The target is methylated-DNA--protein-cysteine methyltransferase, from Bacteria.

Target sequence: MPYTCTTIASPVGELKLVANGSRLVAILWENDKPNRVRLGPMSEATDNPILLSAARQLQEYFAGTRNRFDLELEFTGTPFQKKVWQALLTIPFGETRSYSQIAEQIGHPSAVRAVGAANGRNPISIIAPCHRVIGASGKLTGFAGGLEAKELLLTLEGGRKGQTGRLEGF

Starting design, a minibinder of 63 residues: DKKKKKKKKRKIMRLLRLFAYNLKQLFRALRKGGSGDKKDRKKMIIAIIRIIIYLIQLIKLLQ

Backbone model:
């Protein structure tokens, strides 16, 4: 099987990390929706270096000792989806962006709904920080891991900084 | 009023989850502490700081 996986505990529940060879391809939520991220058959691997590195870096992130990830990633999707996911990687730890800001950044300012849809299909959650994209009013909308996970991740990161409004009341 | 109380509960639960996670990391670092490793001491210090931060935030919410 080309995909290998491992599971780690986290403050947002169990996370399934998925690799294709030496590249990380997915992080699945404990109660992830079927077919949100389409993957082939996979086998559990306890010694895959990229899975071990991803697990360590995520544990450091949740413990507050890491703000940036250094991992080889592989995104599979449409060209538009990949533009959105690559734009997510540019959002610094502790900052947020609106969906319209992402749409503008990727050169498709009128495609705000499509950006939202692509954000929800982000295959590599947390590392490609889809939780850092919020509605223009500051409301937390659509998130594959659920609203509670999104709120926890933003709380861990110290709340809002950057170009969007404050996340008061979450 | 019901919305405000529900939102406050979610904040408390979020902080408790983060507190519990950092407490677990502290105990893990303490079990390794006999090695004298600088990385383990750094992890221990960061866990303590995070525990204090979340505890302060919890106290503020309960007032």
């Amino acid at each position: 099987m080309p995909y290998t996986c491992t599971t780690i505990a986290s403050p947002v529940g169990e996370l399934k990390l998925v690799a294709n060879g030496s590249r990380l391809v997915a992080i699945l939520w404990e109660n992830d929706k079927p077919n949100r991220v389409r993957l082939g058959p996979m086998s559990e691997a306890t010694d895959n270096p990229i899975l071990l590195s991803a697990a360590r870096q995520l544990q450091e992130y949740f413990a507050g000792t890491r703000n940036r990830f250094d991992l080889e990633l592989e995104f599979t999707g449409t060209p538009f989806q990949k533009k959105v996911w690559q734009a997510l990687l540019t959002i610094p730890f502790g900052e947020t962006r609106s969906y319209s800001q992402i749409a503008e950044q990727i050169g498709h300012p009128s495609a705000v709904r499509a950006v939202g849809a692509a954000n929800g299909r982000n295959p590599i959650s947390i590392i490609a920080p889809c939780h850092r994209v919020i509605g223009a009013s500051g409301k937390l909308t659509g998130f594959a891991g659920g609203l509670e996970a999104k709120e926890l991740l933003l709380t861990l990161e110290g709340g809002r900084k950057g170009q969007t409004g404050r996340l008061e009341g979450f | 009023d019901k919305k405000k109380k529900k939102k406050k509960k979610r904040k408390i639960m979020r902080l408790l989850r983060l507190f519990a996670y950092n407490l677990k990391q502290l105990f893990r670092a303490l079990r390794k502490g006999g090695s004298g490793d600088k990385k383990d001491r750094k992890k221990m210090i960061i866990a303590i700081i995070r525990i204090i931060i979340y505890l302060i935030q919890l106290i503020k919410l309960l007032q």

The structures and the shifts in binding described below are all computed; none has been measured.

### Round 1: positions 13 and 39

The first pair of mutations is p.Met13Arg + p.Lys39Glu. Met13 sits on the binder's first helix and Lys39 on its second, and neither side chain has a steady contact with the target. One mutation brings in a positive charge, and the other turns a positive charge into a negative one.

The double mutant is predicted to bind far more tightly than the starting design, so both mutations are carried forward. In the model, Arg13 forms a salt bridge with the target's Glu148, while Glu39 still touches nothing steadily. The new charge pairing is a likely source of the gain, although the two mutations were not tested apart.

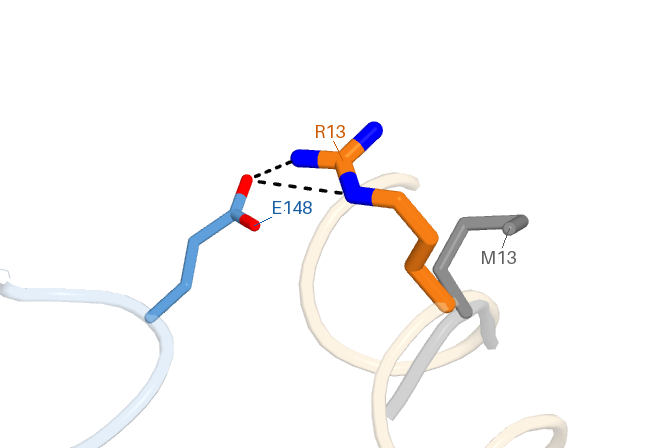
Close-up of p.Met13Arg, with the old side chain in gray, the new one in orange and the target's Glu148 in blue. The close-ups each come from a single predicted structure, whose polar contacts are dashed; the discussion ignores those that don't recur across predictions.

### Round 2: position 14

Here a single mutation, p.Arg14Lys, swaps one positively charged side chain for another. Arg14, on the first helix, is busy in the running best. It lies against the target's Glu151, Leu152 and Phe170, forms a salt bridge with Glu151, and hydrogen-bonds to Thr155 and to the backbone of Phe170.

The variant is expected to be a far weaker binder, and the running best keeps Arg14. The model no longer settles on a trustworthy placement of the binder, so there are no new contacts to read. Since Lys keeps the positive charge, charge alone is apparently not enough at this position.

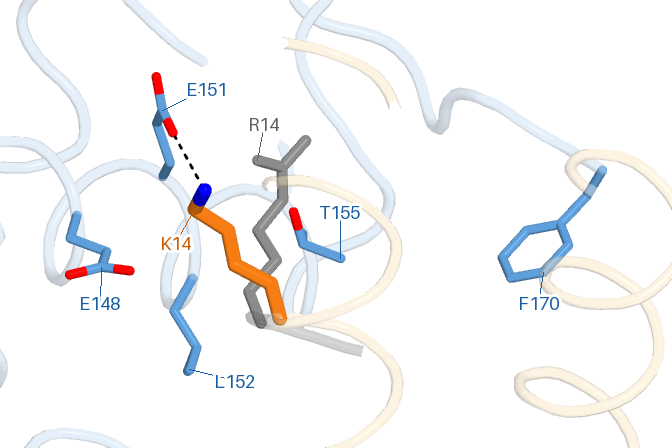
Close-up of p.Arg14Lys with the target's Glu148, Glu151, Leu152, Thr155 and Phe170.

### Round 3: positions 21 and 50

The mutations are p.Tyr21Phe + p.Arg50Met. Tyr21, on the first helix, rests against the target's Ser10, Pro11, Phe62 and Ala63, and its side chain hydrogen-bonds to the backbone of Gln59. Arg50, on the second helix, hydrogen-bonds to the backbone of Leu156. Phe is Tyr without the hydroxyl, and Met is uncharged.

Predicted binding falls sharply, and neither mutation is kept. No reliable arrangement of the complex emerges. Neither new side chain can make the hydrogen bond of the one it replaces, which may explain the drop, but the pair does not show which loss matters more.

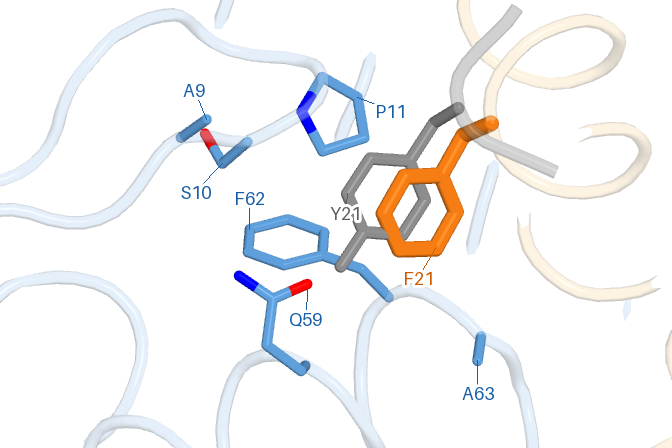
Close-up of p.Tyr21Phe with the target's Ser10, Pro11, Gln59, Phe62 and Ala63.

### Round 4: positions 13 and 21

This round combines p.Arg13Tyr + p.Tyr21Glu, both on the first helix. Arg13 holds its salt bridge with the target's Glu148. Tyr21 has the same surroundings as before: Ser10, Pro11, Phe62 and Ala63, plus the backbone of Gln59.

Compared with the running best, this variant is predicted to bind far more weakly, and it is set aside. The modelled pose is again too uncertain to interpret. A plausible reason is that Tyr13 cannot form the salt bridge, while Glu21 puts a charge among largely apolar neighbors. The two effects cannot be separated here.

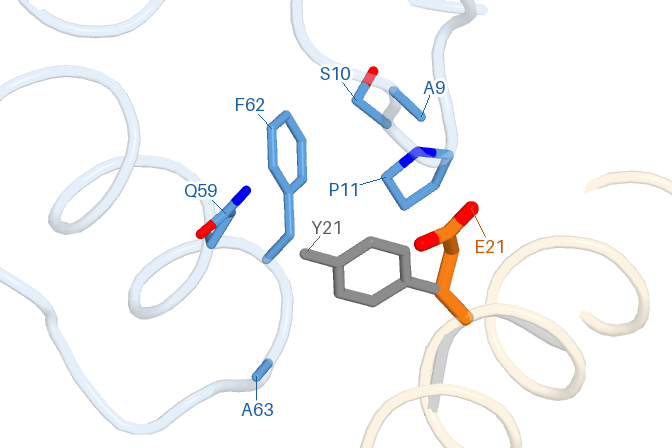
Close-up of p.Tyr21Glu, laid onto the earlier design's pose, with the target's Pro11, Gln59, Phe62 and Ala63.

### Round 5: positions 17 and 50

The mutations are p.Arg17Thr + p.Arg50Tyr. In the running best, Arg17 on the first helix forms a salt bridge with the target's Glu148 and lies along Leu152. Arg50, on the second helix, hydrogen-bonds to the backbone of Leu156. Both replacements are uncharged, and Thr is also much shorter than Arg.

The result is expected to be a far weaker binder, so both Arg residues stay. With no dependable pose, the new contacts are unknown. Thr17 cannot pair with Glu148, which is a likely part of the cost, but the change at position 50 may contribute as well.

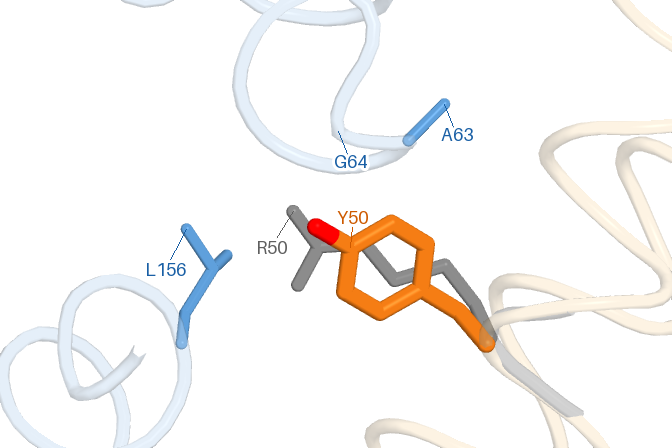
Close-up of p.Arg50Tyr, laid onto the earlier design's pose, with the target's Ala63, Gly64 and Leu156.

### Round 6: positions 13 and 46

Next come p.Arg13Leu + p.Ile46Glu. Arg13 pairs with the target's Glu148. Ile46, on the second helix, rests against Thr65, in a loop of the target. One mutation removes a charge and the other adds one.

Binding is predicted to be far weaker, and the running best stands. The model gives no placement worth trusting. Leu13 has no charge to offer Glu148, and Glu46 replaces an apolar side chain with a charged one. Either change could be responsible.

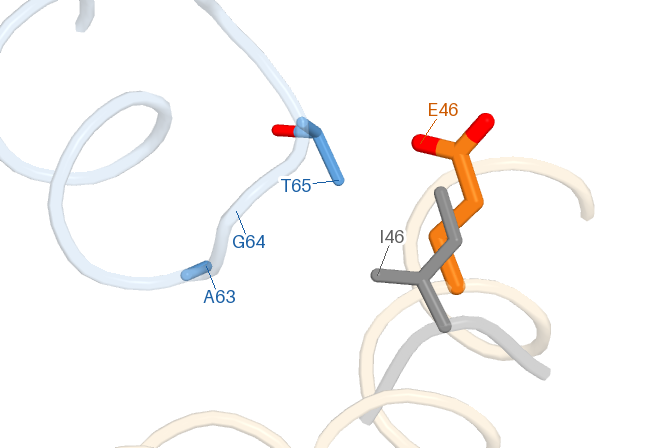
Close-up of p.Ile46Glu with the target's Ala63, Gly64 and Thr65.

### Round 7: positions 7 and 17

Two His residues enter the first helix through p.Lys7His + p.Arg17His. Lys7 touches the target's Gly169, near the end of the target chain, and hydrogen-bonds to its backbone. Arg17 makes its salt bridge with Glu148 and its contact with Leu152.

This variant, too, is predicted to bind far more weakly and is not carried forward. Its pose cannot be read with confidence. His is a weaker base than Arg or Lys and is largely uncharged at neutral pH, so a weakened pairing with Glu148 is a reasonable suspicion, though not an isolated one.

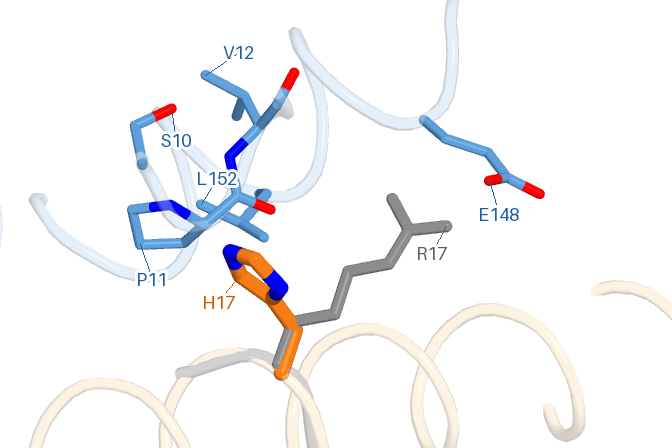
Close-up of p.Arg17His, laid onto the earlier design's pose, with the target's Pro11, Glu148 and Leu152.

### Round 8: positions 7 and 27

The mutations are p.Lys7Arg + p.Phe27Thr, both on the first helix. Lys7 has the Gly169 contacts just described. Phe27 has no steady contact with the target.

Predicted binding is essentially unchanged, and the running best remains as it was. Arg7 loses the steady contact with Gly169, and Thr27 makes none. The contact at Gly169 therefore seems to add little, unless one mutation is masking the other.

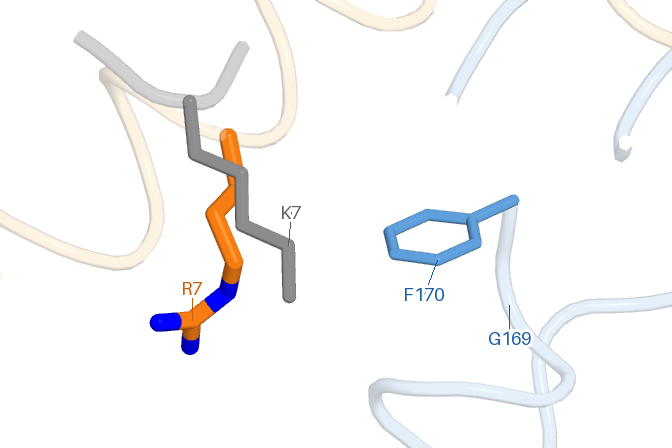
Close-up of p.Lys7Arg with the target's Gly169 and Phe170.

### Round 9: position 14

Position 14 is tried again, alone, with p.Arg14Ile. The Arg being replaced still has its salt bridge with the target's Glu151, its hydrogen bonds to Thr155 and the backbone of Phe170, and its contacts with Glu151, Leu152 and Phe170. Ile can make neither the salt bridge nor the side-chain hydrogen bonds.

The mutant is predicted to bind more tightly, and Ile14 joins the running best. It lies against Glu148, Glu151 and Leu152. Elsewhere, Arg50 now hydrogen-bonds to the backbones of Phe62 and Ala63, while Leu18 loses a contact with Pro11. An apolar side chain probably suits Leu152, and here the gain belongs to a single mutation.

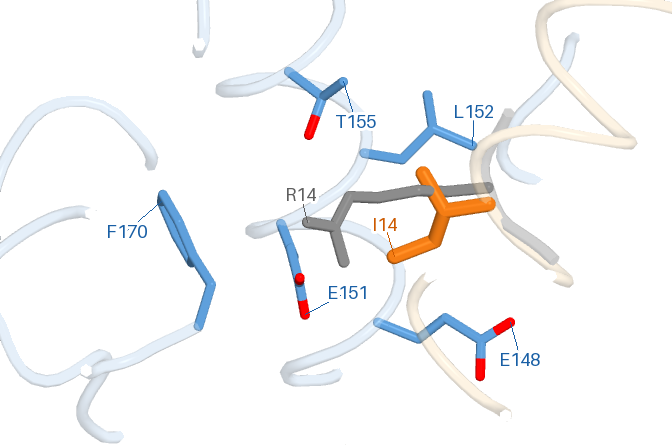
Close-up of p.Arg14Ile with the target's Glu148, Glu151, Leu152, Thr155 and Phe170.

### Round 10: positions 11 and 50

The mutations are p.Lys11Thr + p.Arg50His. Lys11, on the first helix, hydrogen-bonds to the backbone of the target's Phe170. Arg50 has its hydrogen bonds to the backbones of Phe62 and Ala63.

The pair is expected to be a weaker binder than the running best, which is kept. This time the pose can be read: Thr11 hydrogen-bonds to Glu151, and His50 rests against Gly64 without the former backbone hydrogen bonds. Losing those bonds may account for the decline, but position 11 changed too.

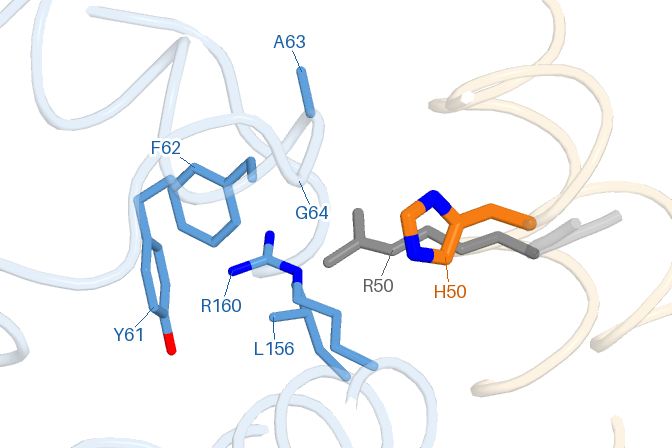
Close-up of p.Arg50His with the target's Phe62, Ala63, Gly64 and Leu156.

### Round 11: positions 43 and 46

On the second helix, p.Lys43Asn + p.Ile46Leu are introduced together. Lys43 has only a marginal contact with the target's Thr65, while Ile46 rests against Gly64 and Thr65. Leu has the same size and apolar character as Ile but a different shape.

The double mutant is predicted to bind more weakly, and Lys43 and Ile46 are retained. Asn43 now sits against Thr65, and Leu46 keeps Thr65 but loses Gly64. Arg50 loses its hydrogen bond to the backbone of Phe62, though several small contacts appear elsewhere. With gains and losses so mixed, the contacts do not clearly explain the result.

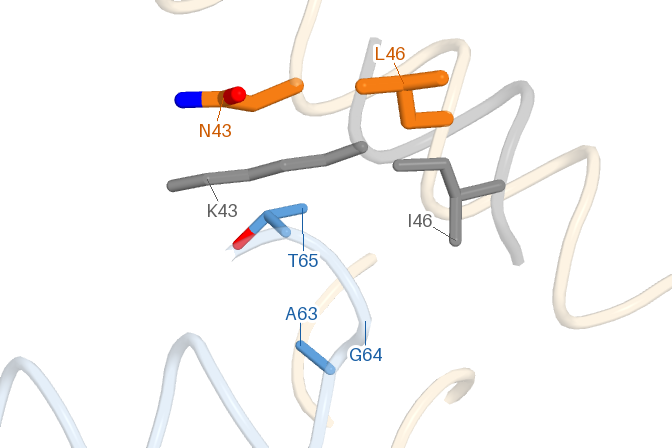
Close-up of p.Ile46Leu + p.Lys43Asn with the target's Ala63, Gly64 and Thr65.

### Round 12: positions 10 and 11

Two neighbors on the first helix lose their charge through p.Arg10Met + p.Lys11Leu. Arg10 lies against the target's Glu148 and forms a salt bridge with Glu151. Lys11 hydrogen-bonds to the backbone of Phe170.

Binding is predicted to stay about the same, so neither mutation is adopted. Met10 rests on Glu148 and Glu151, and Leu11 rests on Glu151. Arg50 loses both backbone hydrogen bonds, Lys7 comes near the like-charged Arg160 of the target, and Ile14 and Arg17 gain contacts with Thr155 and Pro11 respectively. These gains and losses may roughly cancel.

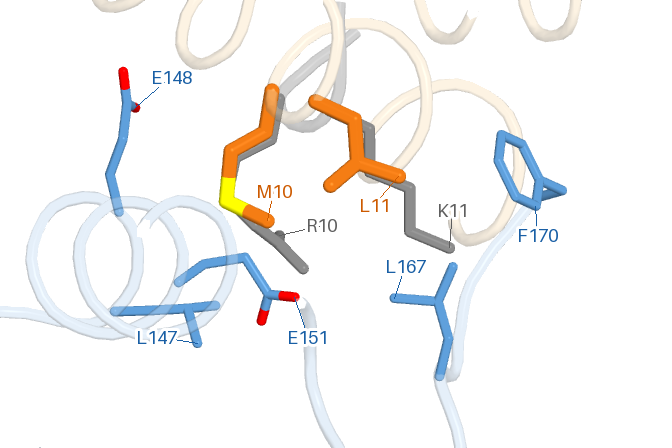
Close-up of p.Arg10Met + p.Lys11Leu with the target's Leu147, Glu148, Glu151 and Phe170.

### Round 13: positions 18 and 46

The mutations p.Leu18Phe + p.Ile46Tyr put an aromatic ring on each helix. Leu18 nestles against the target's Leu152, Thr155 and Leu156, and Ile46 against Gly64 and Thr65.

This variant is predicted to bind far more weakly, leaving the running best in place. The complex has no settled pose in the model. Both new side chains are bulkier than the old ones, so poor fit is a fair guess, but which position suffers is unknown.

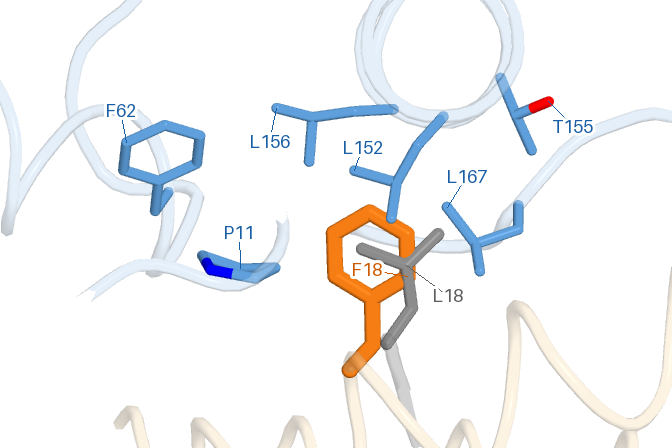
Close-up of p.Leu18Phe with the target's Phe62, Leu152, Thr155 and Leu156.

### Round 14: positions 14 and 17

The mutations are p.Ile14Val + p.Arg17Lys, both on the first helix. Ile14 lies against the target's Glu148, Glu151 and Leu152. Arg17 forms a salt bridge with Glu148, touches Glu148 and Leu152, and hydrogen-bonds to the backbone of Pro11. Val is slightly smaller than Ile, and Lys keeps the positive charge of Arg.

The double mutant is expected to be a stronger binder, and both mutations enter the running best. Val14 keeps all three contacts. Lys17 keeps the salt bridge and Leu152 but gives up the backbone of Pro11. Tyr21 gains a hydrogen bond to the backbone of Ala63, while Arg50 loses one there. The main chemistry is preserved, yet the contacts do not show why binding should improve, or which mutation helps.

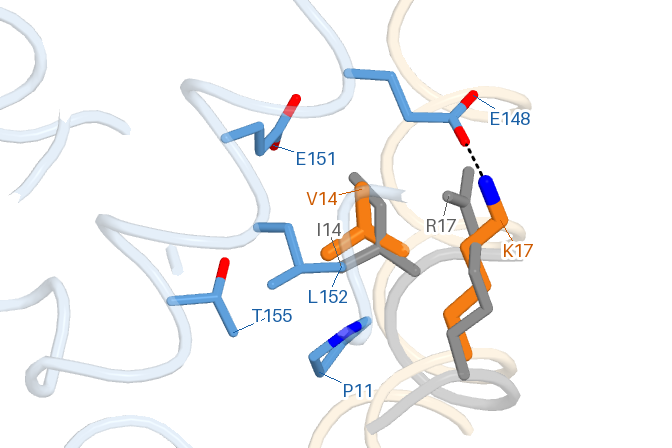
Close-up of p.Ile14Val + p.Arg17Lys with the target's Pro11, Glu148, Glu151 and Leu152.

### Round 15: positions 2 and 7

The mutations are p.Lys2Met + p.Lys7Arg, near the start of the first helix. In the running best, neither Lys has a steady contact with the target.

No real difference in binding is predicted, and the running best is unchanged. Met2 and Arg7 also lack steady contacts, which fits the flat result.

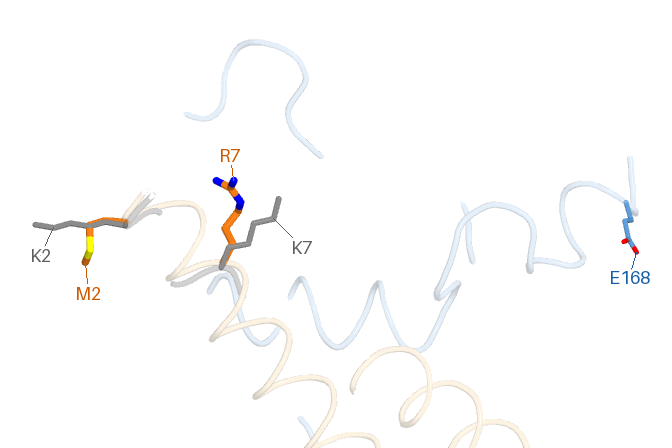
Close-up of p.Lys7Arg + p.Lys2Met with the target's Glu168.

### Round 16: positions 11 and 47

The mutations are p.Lys11Met + p.Ala47Ile. Lys11 rests against the target's Glu151, while Ala47, on the second helix, has no steady contact. Both replacements are larger or more apolar than what they replace.

The variant is predicted to bind about as well as the running best, so it is not adopted. Met11 still touches Glu151, and Ile47 reaches Ala63. Around them, Tyr21 exchanges the backbone of Ala63 for that of Gln59, Val14 exchanges Glu148 for Thr155, Lys43 gains Thr65 and Ile46 loses Gly64. The added contact is probably offset by such small shifts.

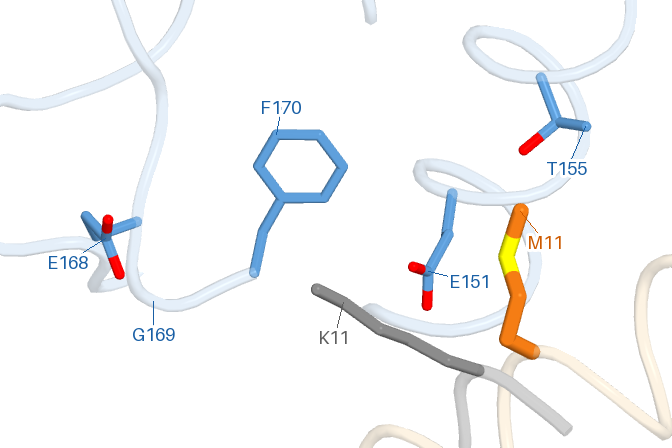
Close-up of p.Lys11Met with the target's Glu151, Thr155, Gly169 and Phe170.

### The best design and what this target wants

The overall best is the design from Round 14. Relative to the start, it carries p.Met13Arg + p.Arg14Val + p.Arg17Lys + p.Lys39Glu, and it is predicted to bind far more tightly.

Final design: DKKKKKKKKRKIRVLLKLFAYNLKQLFRALRKGGSGDKEDRKKMIIAIIRIIIYLIQLIKLLQ

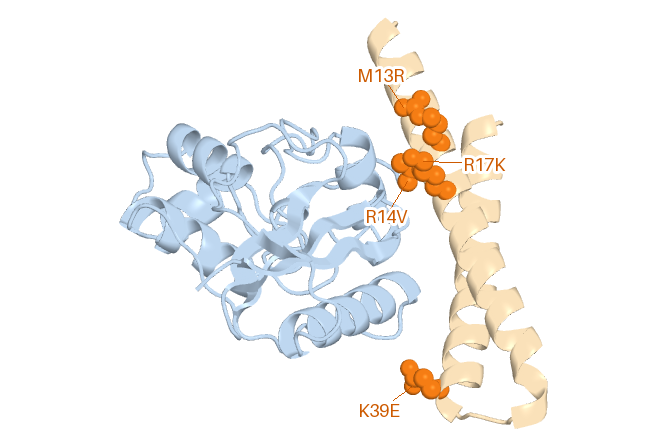
The whole final complex, with the target in pale blue, the binder in pale orange and the side chains that differ from the start as orange spheres.

The predictions favor a first helix that sets positive charge against the target's acidic Glu148 and Glu151, with apolar side chains in between. Position 13 suits Arg, which pairs with Glu148; Tyr and Leu there appeared only in much weaker pairs. Position 17 favors a long, positively charged side chain: Arg and Lys both serve, while the pairs containing Thr or His did poorly. Position 14 favors a branched apolar residue. Ile beat Arg on its own, Lys failed on its own, and Val came in with a helpful pair.

Leu18 and Tyr21 are best left alone. Leu18 meets Leu152, Thr155 and Leu156, and Tyr21 combines a ring against Pro11, Phe62 and Ala63 with a hydrogen bond to the target's backbone. On the second helix, Ile46 against Gly64 and Thr65 and Arg50 with its backbone hydrogen bonds also look worth keeping. Every replacement at these four positions came in a weaker pair, so the evidence is suggestive rather than clean.

Other positions are more forgiving. Position 7 accepts Arg, position 11 accepts Leu or Met, and position 10 accepts Met, at least in the pairs tried. What the predictions advise against is a negative charge at position 21 or 46, the loss of positive charge at 13 or 17, and aromatic bulk at 18 and 46 together.